# Reading a minibinder interface: an SRPBCC family protein

The starting design is a 94-residue minibinder with four helices, set against an SRPBCC family protein from an Anaerolineales bacterium. All structures and binding effects described here come from a prediction model, not from experiments.

Target: MPKFSTSININASQEAIWKVLSNVAHWHEWTPTVTKVEVFNTPELNLGNRYKVFQPKIQPAEWTVTELSASNFTWESKSAGMHMVAEHIVKSVNADQAEVTLTFAFNGWLGNLIGKMYGKLTQDYIQTEAQSLKKKVENK

Starting binder: SSKAEEIIKKIIKAAKAAGKDPDEEEAQEEIMELLEEVIDILDDNPDKSMPLMMKLIDLIQMILEQGENDDDELQEKIMEKMEEIMEMADEIMN

Co-folded model of the target and the binder:
Amino acid sequence: MPKFSTSININASQEAIWKVLSNVAHWHEWTPTVTKVEVFNTPELNLGNRYKVFQPKIQPAEWTVTELSASNFTWESKSAGMHMVAEHIVKSVNADQAEVTLTFAFNGWLGNLIGKMYGKLTQDYIQTEAQSLKKKVENK
Amino acid sequence: SSKAEEIIKKIIKAAKAAGKDPDEEEAQEEIMELLEEVIDILDDNPDKSMPLMMKLIDLIQMILEQGENDDDELQEKIMEKMEEIMEMADEIMN
């Protein structure tokens, strides 16, 4: 089960970071890893909401929110032979600083193969997403 | 046709057979072995081979999810993606 993770410190409050991160329909505005997001349910991030996320060089995937808290969410994408899980964790360090952790896991027989073959691409995407989030929230 | 194209055709045939009985572990192993083989052949040009492999995996999933469903529209989408993949493979090998 290939699993990838990155953590970044952002000079902003947990609340400011969450406002940007939870606004999934607008991710294309701040990260080059997303070109478009289609919302099937409501604009607000809610448990069970589904999104179709378009990314460079890979096929779009449908994601369902399976875990949601005040500052964390997980979404999952299931397809034949592949089950992807992505976690988005914002942890306050103090009033003006937080740590964001992004994880991505491949499951299933095709998922195990893809994660082994394209782990570098996956790591690059989550690192770029984390850095882009930092820039957006810090206004860089 | 190239060696890569021949292996891709075998993958598509294996996926179609597995779609009729998708839980068969033997078919999954055959597809994985063939995918690894085609990657080895194409890996000399990773900028071009990665988009091809992503489309091929998507096609495999479409075929597996179709199962025994014989929808004309879905069959047309499968054929279009097969043609695109074969063109990409030909460009990489030439």

The binder's helix 2 lies along a hydrophobic stretch of the target formed by W109, L113 and M117. Helix 3 runs from target Y118 and the K57–Q59 loop, past L110 and I114, to S79 and A80, where it makes hydrogen bonds.

Each variant is built on, and compared with, the best design so far, called the template. Residues belong to the binder unless marked as the target's.

## Q28M + E36A + M54L

Q28 rests against target W109, E36 against target L113, and M54 against target I58 and Y118. The variant ranks far worse. M28 still meets the tryptophan, but A36 loses its contact and L54 keeps only the tyrosine. Thinner coverage may explain the drop, though no single mutation can be blamed.

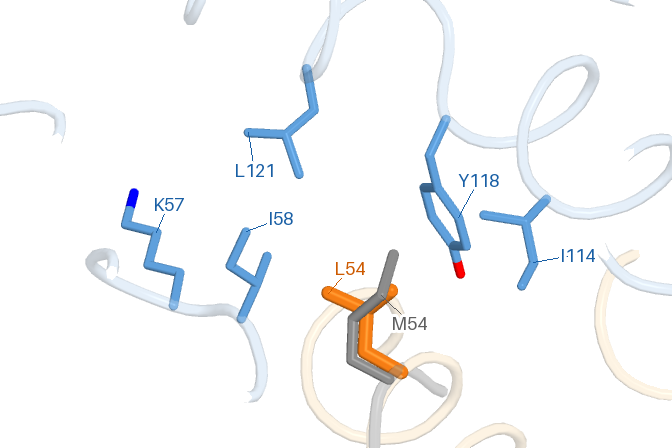
M54L beside target K57, I58, I114, Y118 and L121, with the old side chain gray, the new one orange and target residues blue. Dashes in these pictures mark polar contacts in a single prediction; only those that persist from model to model count as bonds in the text.

## I60N + K81E

I60 grazes target L110, and K81 grazes target Q59. By the model, this pair is far less likely to bind, and it cannot be placed on the target with confidence. Such marginal contacts explain little. One possibility is that a polar asparagine unsettles the packing around helix 3.

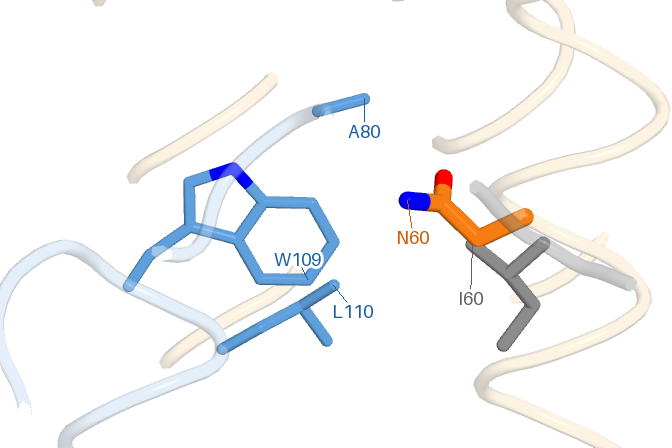
I60N with target A80, W109 and L110.

## M32Y + M54L + K55V

M32 spans target W109 and L113, M54 meets target I58 and Y118, and K55 only brushes target Q59. The result ranks worse. Y32 lets go of the tryptophan, L54 trades the tyrosine for target I114, and V55 remains peripheral. Losing contact with these aromatic rings may be the cost.

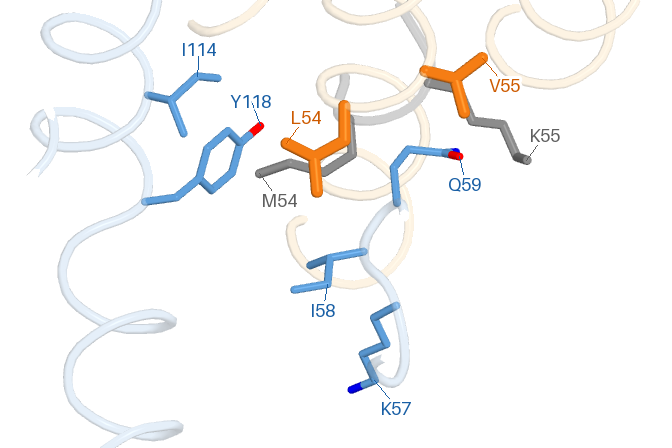
M54L and K55V with target K57, I58, Q59, I114 and Y118.

## M32V + M54Q + I92V

The same two methionines change, along with I92, which lies off the interface. The ranking is about level. V32 keeps target W109 but not L113, while Q54 hydrogen-bonds to target Y118. Nearby, M50 and M53 gain target M117, though other contacts lapse. A tyrosine can accept polar as well as hydrophobic partners, which may let glutamine stand in for methionine.

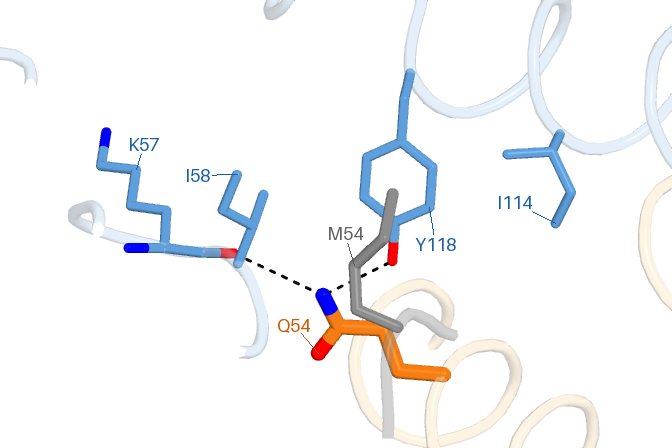
M54Q with target K57, I58, I114 and Y118.

## Q28E + I31H

Both original residues lie against target W109. This variant is less likely to bind, by the model. H31 touches and hydrogen-bonds to the tryptophan, but E28 disengages and the pose shifts, bringing A15, A18 and A27 to the ring in place of M32. The new bond apparently does not make up for the disturbed hydrophobic fit.

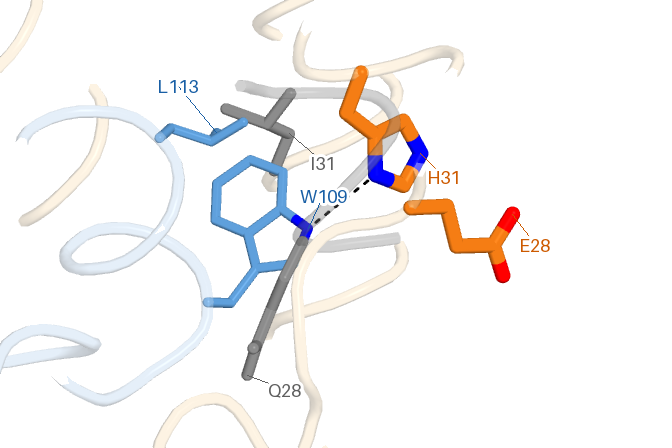
Q28E and I31H with target W109 and L113, the old binder laid onto the new pose.

## Q28A + E65Q

Q28 contacts target W109, while E65 sits against target A80 and hydrogen-bonds to its backbone. Together the mutations rank far worse. A28 still reaches the tryptophan, whereas Q65 holds no lasting contact. The lost backbone bond is a plausible cause, although the smaller residue at 28 may contribute.

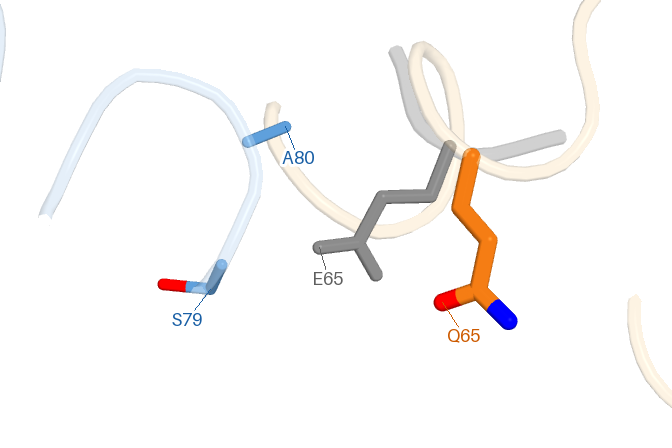
E65Q with target S79 and A80.

## M32V + D58L + E80A

M32 touches target W109 and L113, D58 touches target Q59, and E80 has no partner on the target. The variant ranks better and becomes the template.

V32 keeps the tryptophan and L58 the glutamine. I39 gains target L113, and M53 and I57 gain target M117, while contacts from E36, M50 and Q61 to target leucines fade. Leucine may suit the interface better than a charged aspartate, and both leucine and alanine favor helices. M32V brought no gain in its earlier combination, so the credit cannot be assigned.

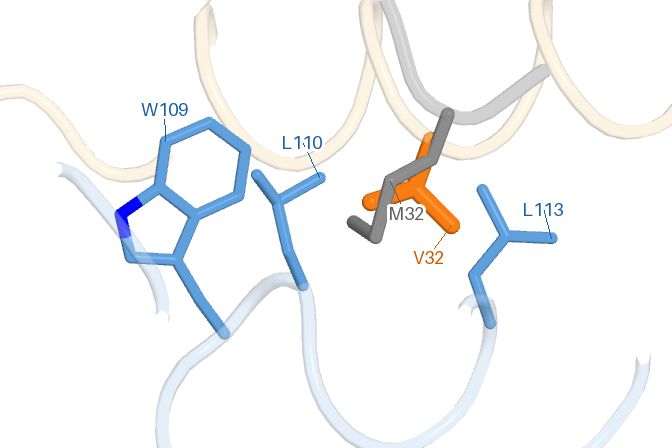
M32V with target W109, L110 and L113.

## L64I + E87A

L64 bridges target A80 and W109; E87 is clear of the target. The model finds this pair more likely to bind, and both mutations join the template. I64 keeps the same partners, and a salt bridge between E36 and target K116 disappears. The contacts do not explain the gain, though isoleucine's branching might fit the space more closely.

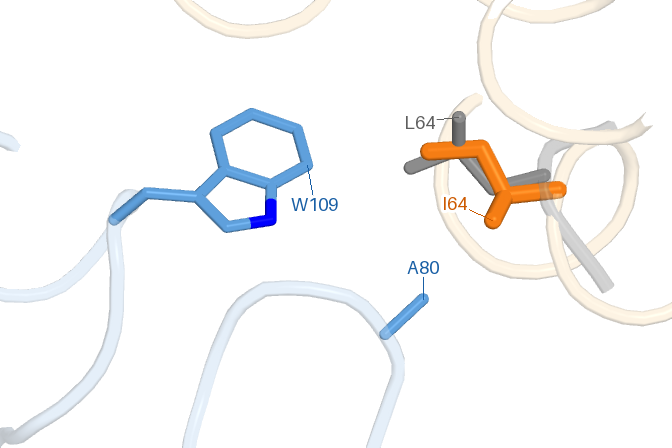
L64I with target A80 and W109.

## V38A + K77E + E83D

None of these residues keeps contact with the target. The ranking is essentially unchanged. Their replacements also stay off the interface, which probably explains why even a charge reversal is tolerated.

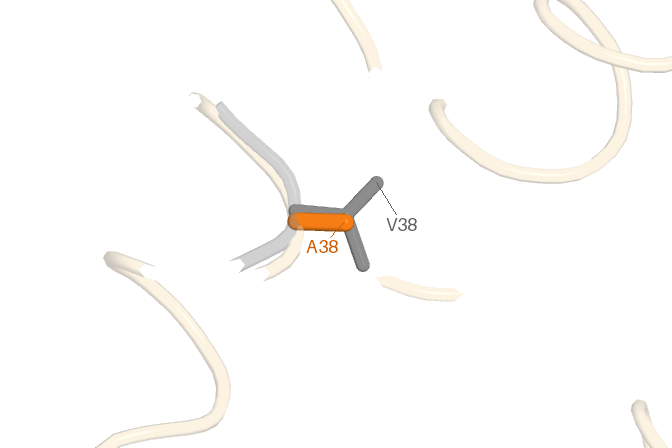
V38A, with no target residue near enough to draw.

## I64L + E65L

I64 touches target A80 and W109, and E65 bonds to the backbone of that alanine. This combination ranks worse. L64 keeps only the tryptophan, and L65, whose side chain cannot hydrogen-bond, comes away. At the other end of helix 3, M50 loses a backbone hydrogen bond to target Y118. Releasing target A80 may let the whole helix settle differently.

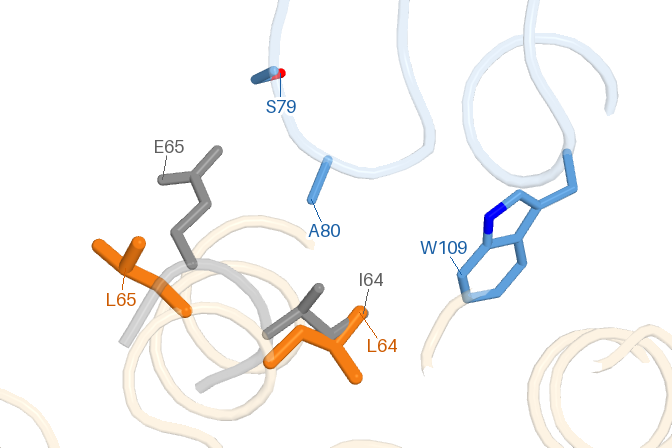
I64L and E65L with target S79, A80 and W109.

## I7T + N45L

I7 in helix 1 and N45 in a loop are both outside the binding surface. Predicted binding stays about the same. Neither new side chain engages the target, so the interface presumably feels little difference.

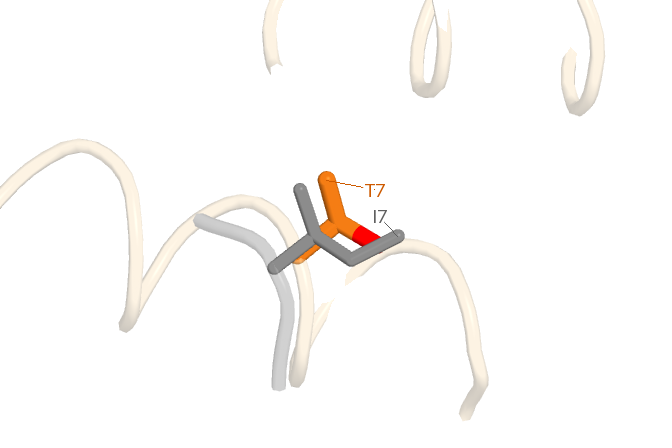
I7T, which has no target residue close enough to show.

## I31Q + E65L

I31 lies against target W109, and E65 against target A80. The variant is far less likely to bind, by the model. Q31 still touches the ring, but L65 detaches and M50 again loses its backbone bond. The fall exceeds that of the previous E65L variant, suggesting that a polar residue at 31 adds its own cost.

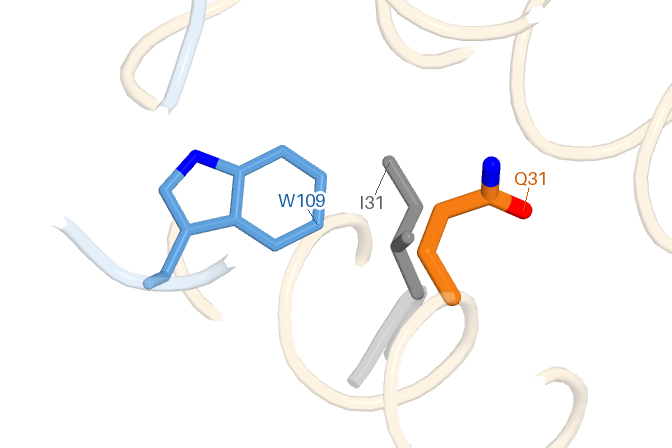
I31Q beside target W109.

## E29K + M54Q + M62F

E29 and M62 make no sustained target contact. In this template M54 touches target K57, I58 and Y118, with a backbone hydrogen bond to the last. The variant ranks about even.

Q54 stays against the tyrosine and hydrogen-bonds to it, to target Q59 and to the backbone of target K57. E36 regains its salt bridge, while M50 loses its backbone bond. Polar gains seem to balance what is given up.

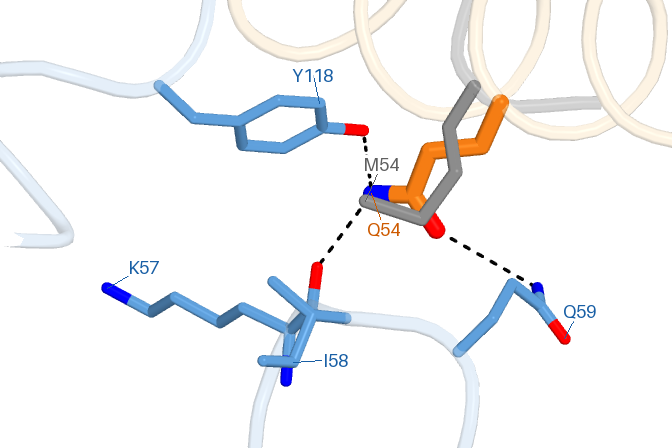
M54Q among target K57, I58, Q59 and Y118.

## E29K + M54Q + M82Y

M54 is again the only interface residue changed, since E29 and M82 do not engage the target. There is no clear change in rank. Q54 bonds to target Y118 and the K57 backbone, this time without Q59. Glutamine looks like an even exchange for methionine here.

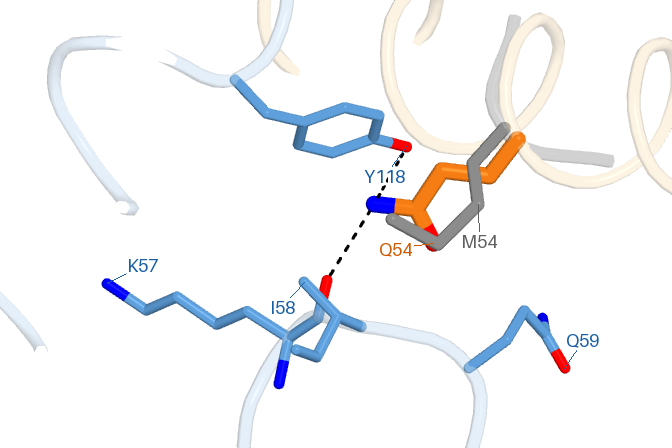
M54Q with target K57, I58, Q59 and Y118.

## E29K + E76K + E83D

All three glutamates lack a target partner. By the model, binding is about as likely as before. The replacements make no contacts either, suggesting that charge at these positions matters little.

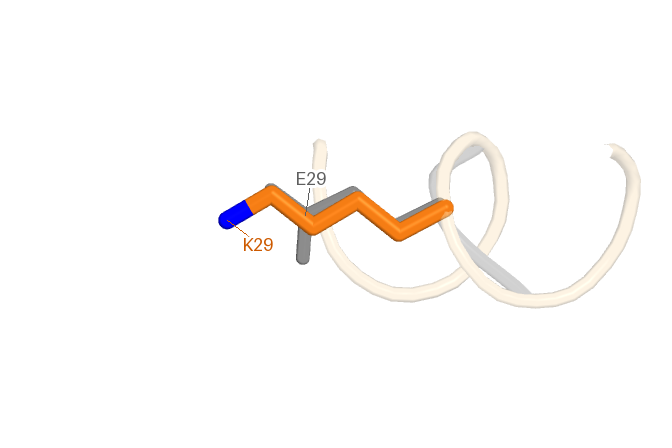
E29K, too far from the target for any of its residues to be drawn.

## M50H + I64L + E65P

M50 touches target Y118 and bonds to it through the backbone. I64 meets target A80 and W109, and E65 bonds to target A80. The variant ranks worse.

H50 keeps the tyrosine and adds a bond to the backbone of target M117, and L64 keeps its partners. P65, however, makes no contact, and M54 loses target K57 and I58. Proline removes the hydrogen-bonding side chain and may distort the helix, possibly masking any benefit from histidine.

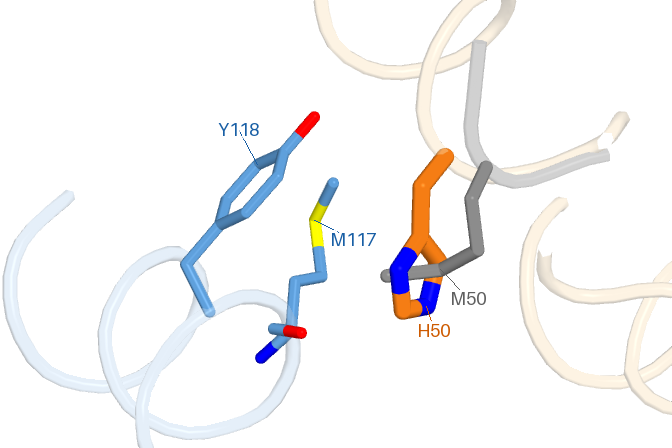
M50H with target M117 and Y118.

## M54W + E65I

M54 sits among target K57, I58 and Y118, while E65 holds target A80. The model rates the pair less likely to bind. W54 reaches target I58, Q59, M82 and I114 but leaves the tyrosine, and I65 disengages. M53 and I57 both lose target M117. The bulky ring may displace helix 3, though the missing glutamate could also account for the decline.

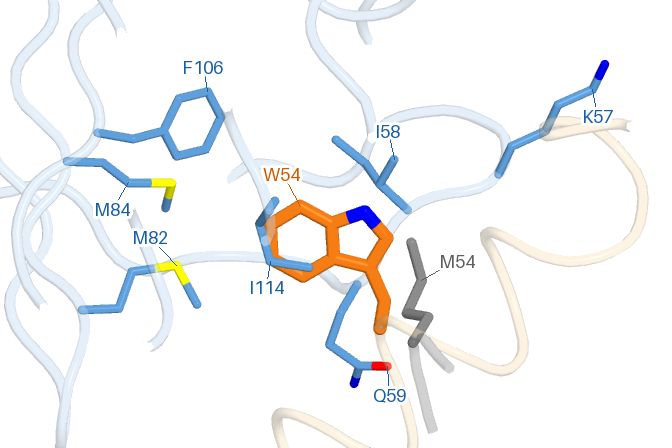
M54W with target K57, I58, Q59, M82, M84, F106 and I114.

## I31T + E65T

The original side chains contact target W109 and A80, respectively. This variant ranks far worse. T31 still meets the tryptophan, while T65 only skims the alanine and forms no hydrogen bond. Threonine is probably too polar for the first site and too short for the second.

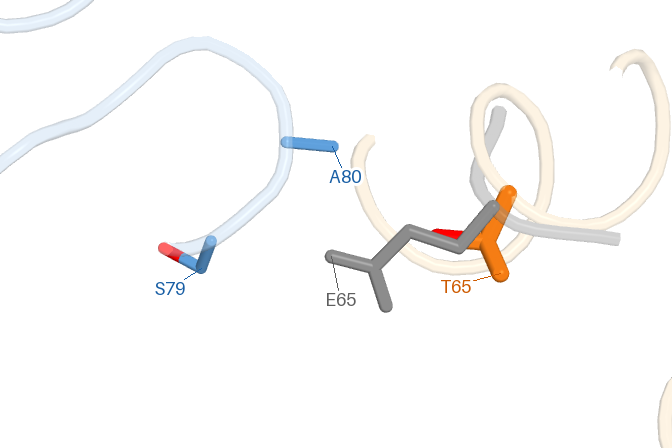
E65T with target S79 and A80.

## M54W + L58H + Q61N

M54 contacts target K57, I58 and Y118, and L58 contacts target Q59. Q61 hydrogen-bonds to target S79 and the A80 backbone. By the model, the variant is far less likely to bind.

W54 keeps the tyrosine and H58 bonds to target Q59, but the shorter N61 loses the serine. E65, though unchanged, also loses target A80. Added bulk in one place and reduced reach in another may together pull this polar cluster apart.

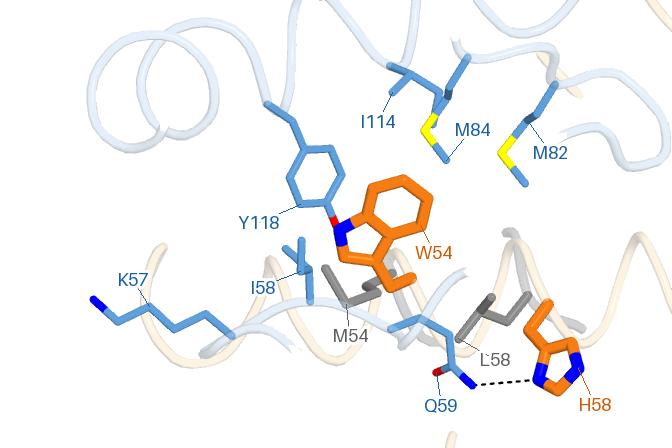
M54W and L58H with target K57, I58, Q59, M82, M84, I114 and Y118.

## The final design

The best design carries M32V + D58L + L64I + E80A + E87A. It ranks better than the start, and its interface is predicted with confidence.

Final binder: SSKAEEIIKKIIKAAKAAGKDPDEEEAQEEIVELLEEVIDILDDNPDKSMPLMMKLILLIQMIIEQGENDDDELQEKIMAKMEEIMAMADEIMN

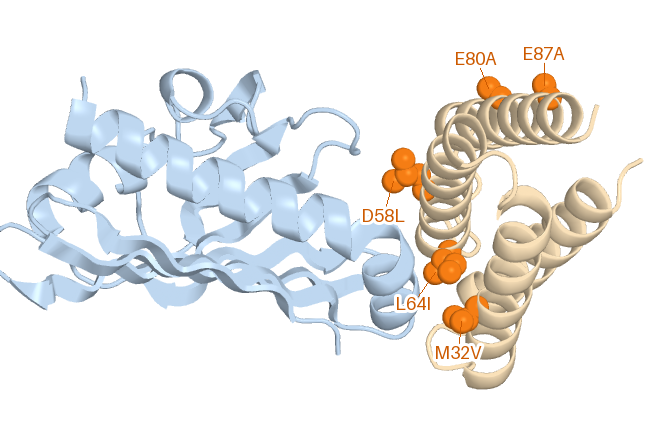
The final complex, with the target pale blue, the binder pale orange and side chains that differ from the start as orange spheres.

## What this target wants from a binder

The predictions favor a largely hydrophobic face against the target's helical surface. Q28, I31, V32 and I64 surround target W109, while L35, I39, M53 and I57 cover target L113, I114 and M117. The best design has branched aliphatic residues at 32 and 64, and leucine at 58 beside target Q59. M50 and M54 flank target Y118, and at 54 glutamine appears to serve as well as methionine.

They also favor long polar side chains at 61 and 65, with glutamine reaching target S79 and both it and glutamate bonding to the A80 backbone. Every variant that replaces either ranks worse.

Because mutations always come in groups, the cautions rest on patterns. Avoid polar residues at 31 and leucine or tryptophan at 54, and be wary of replacing Q28 or I60. Extra hydrogen bonds alone do not ensure a better rank, and variants that change only positions off the interface leave predicted binding about where it was.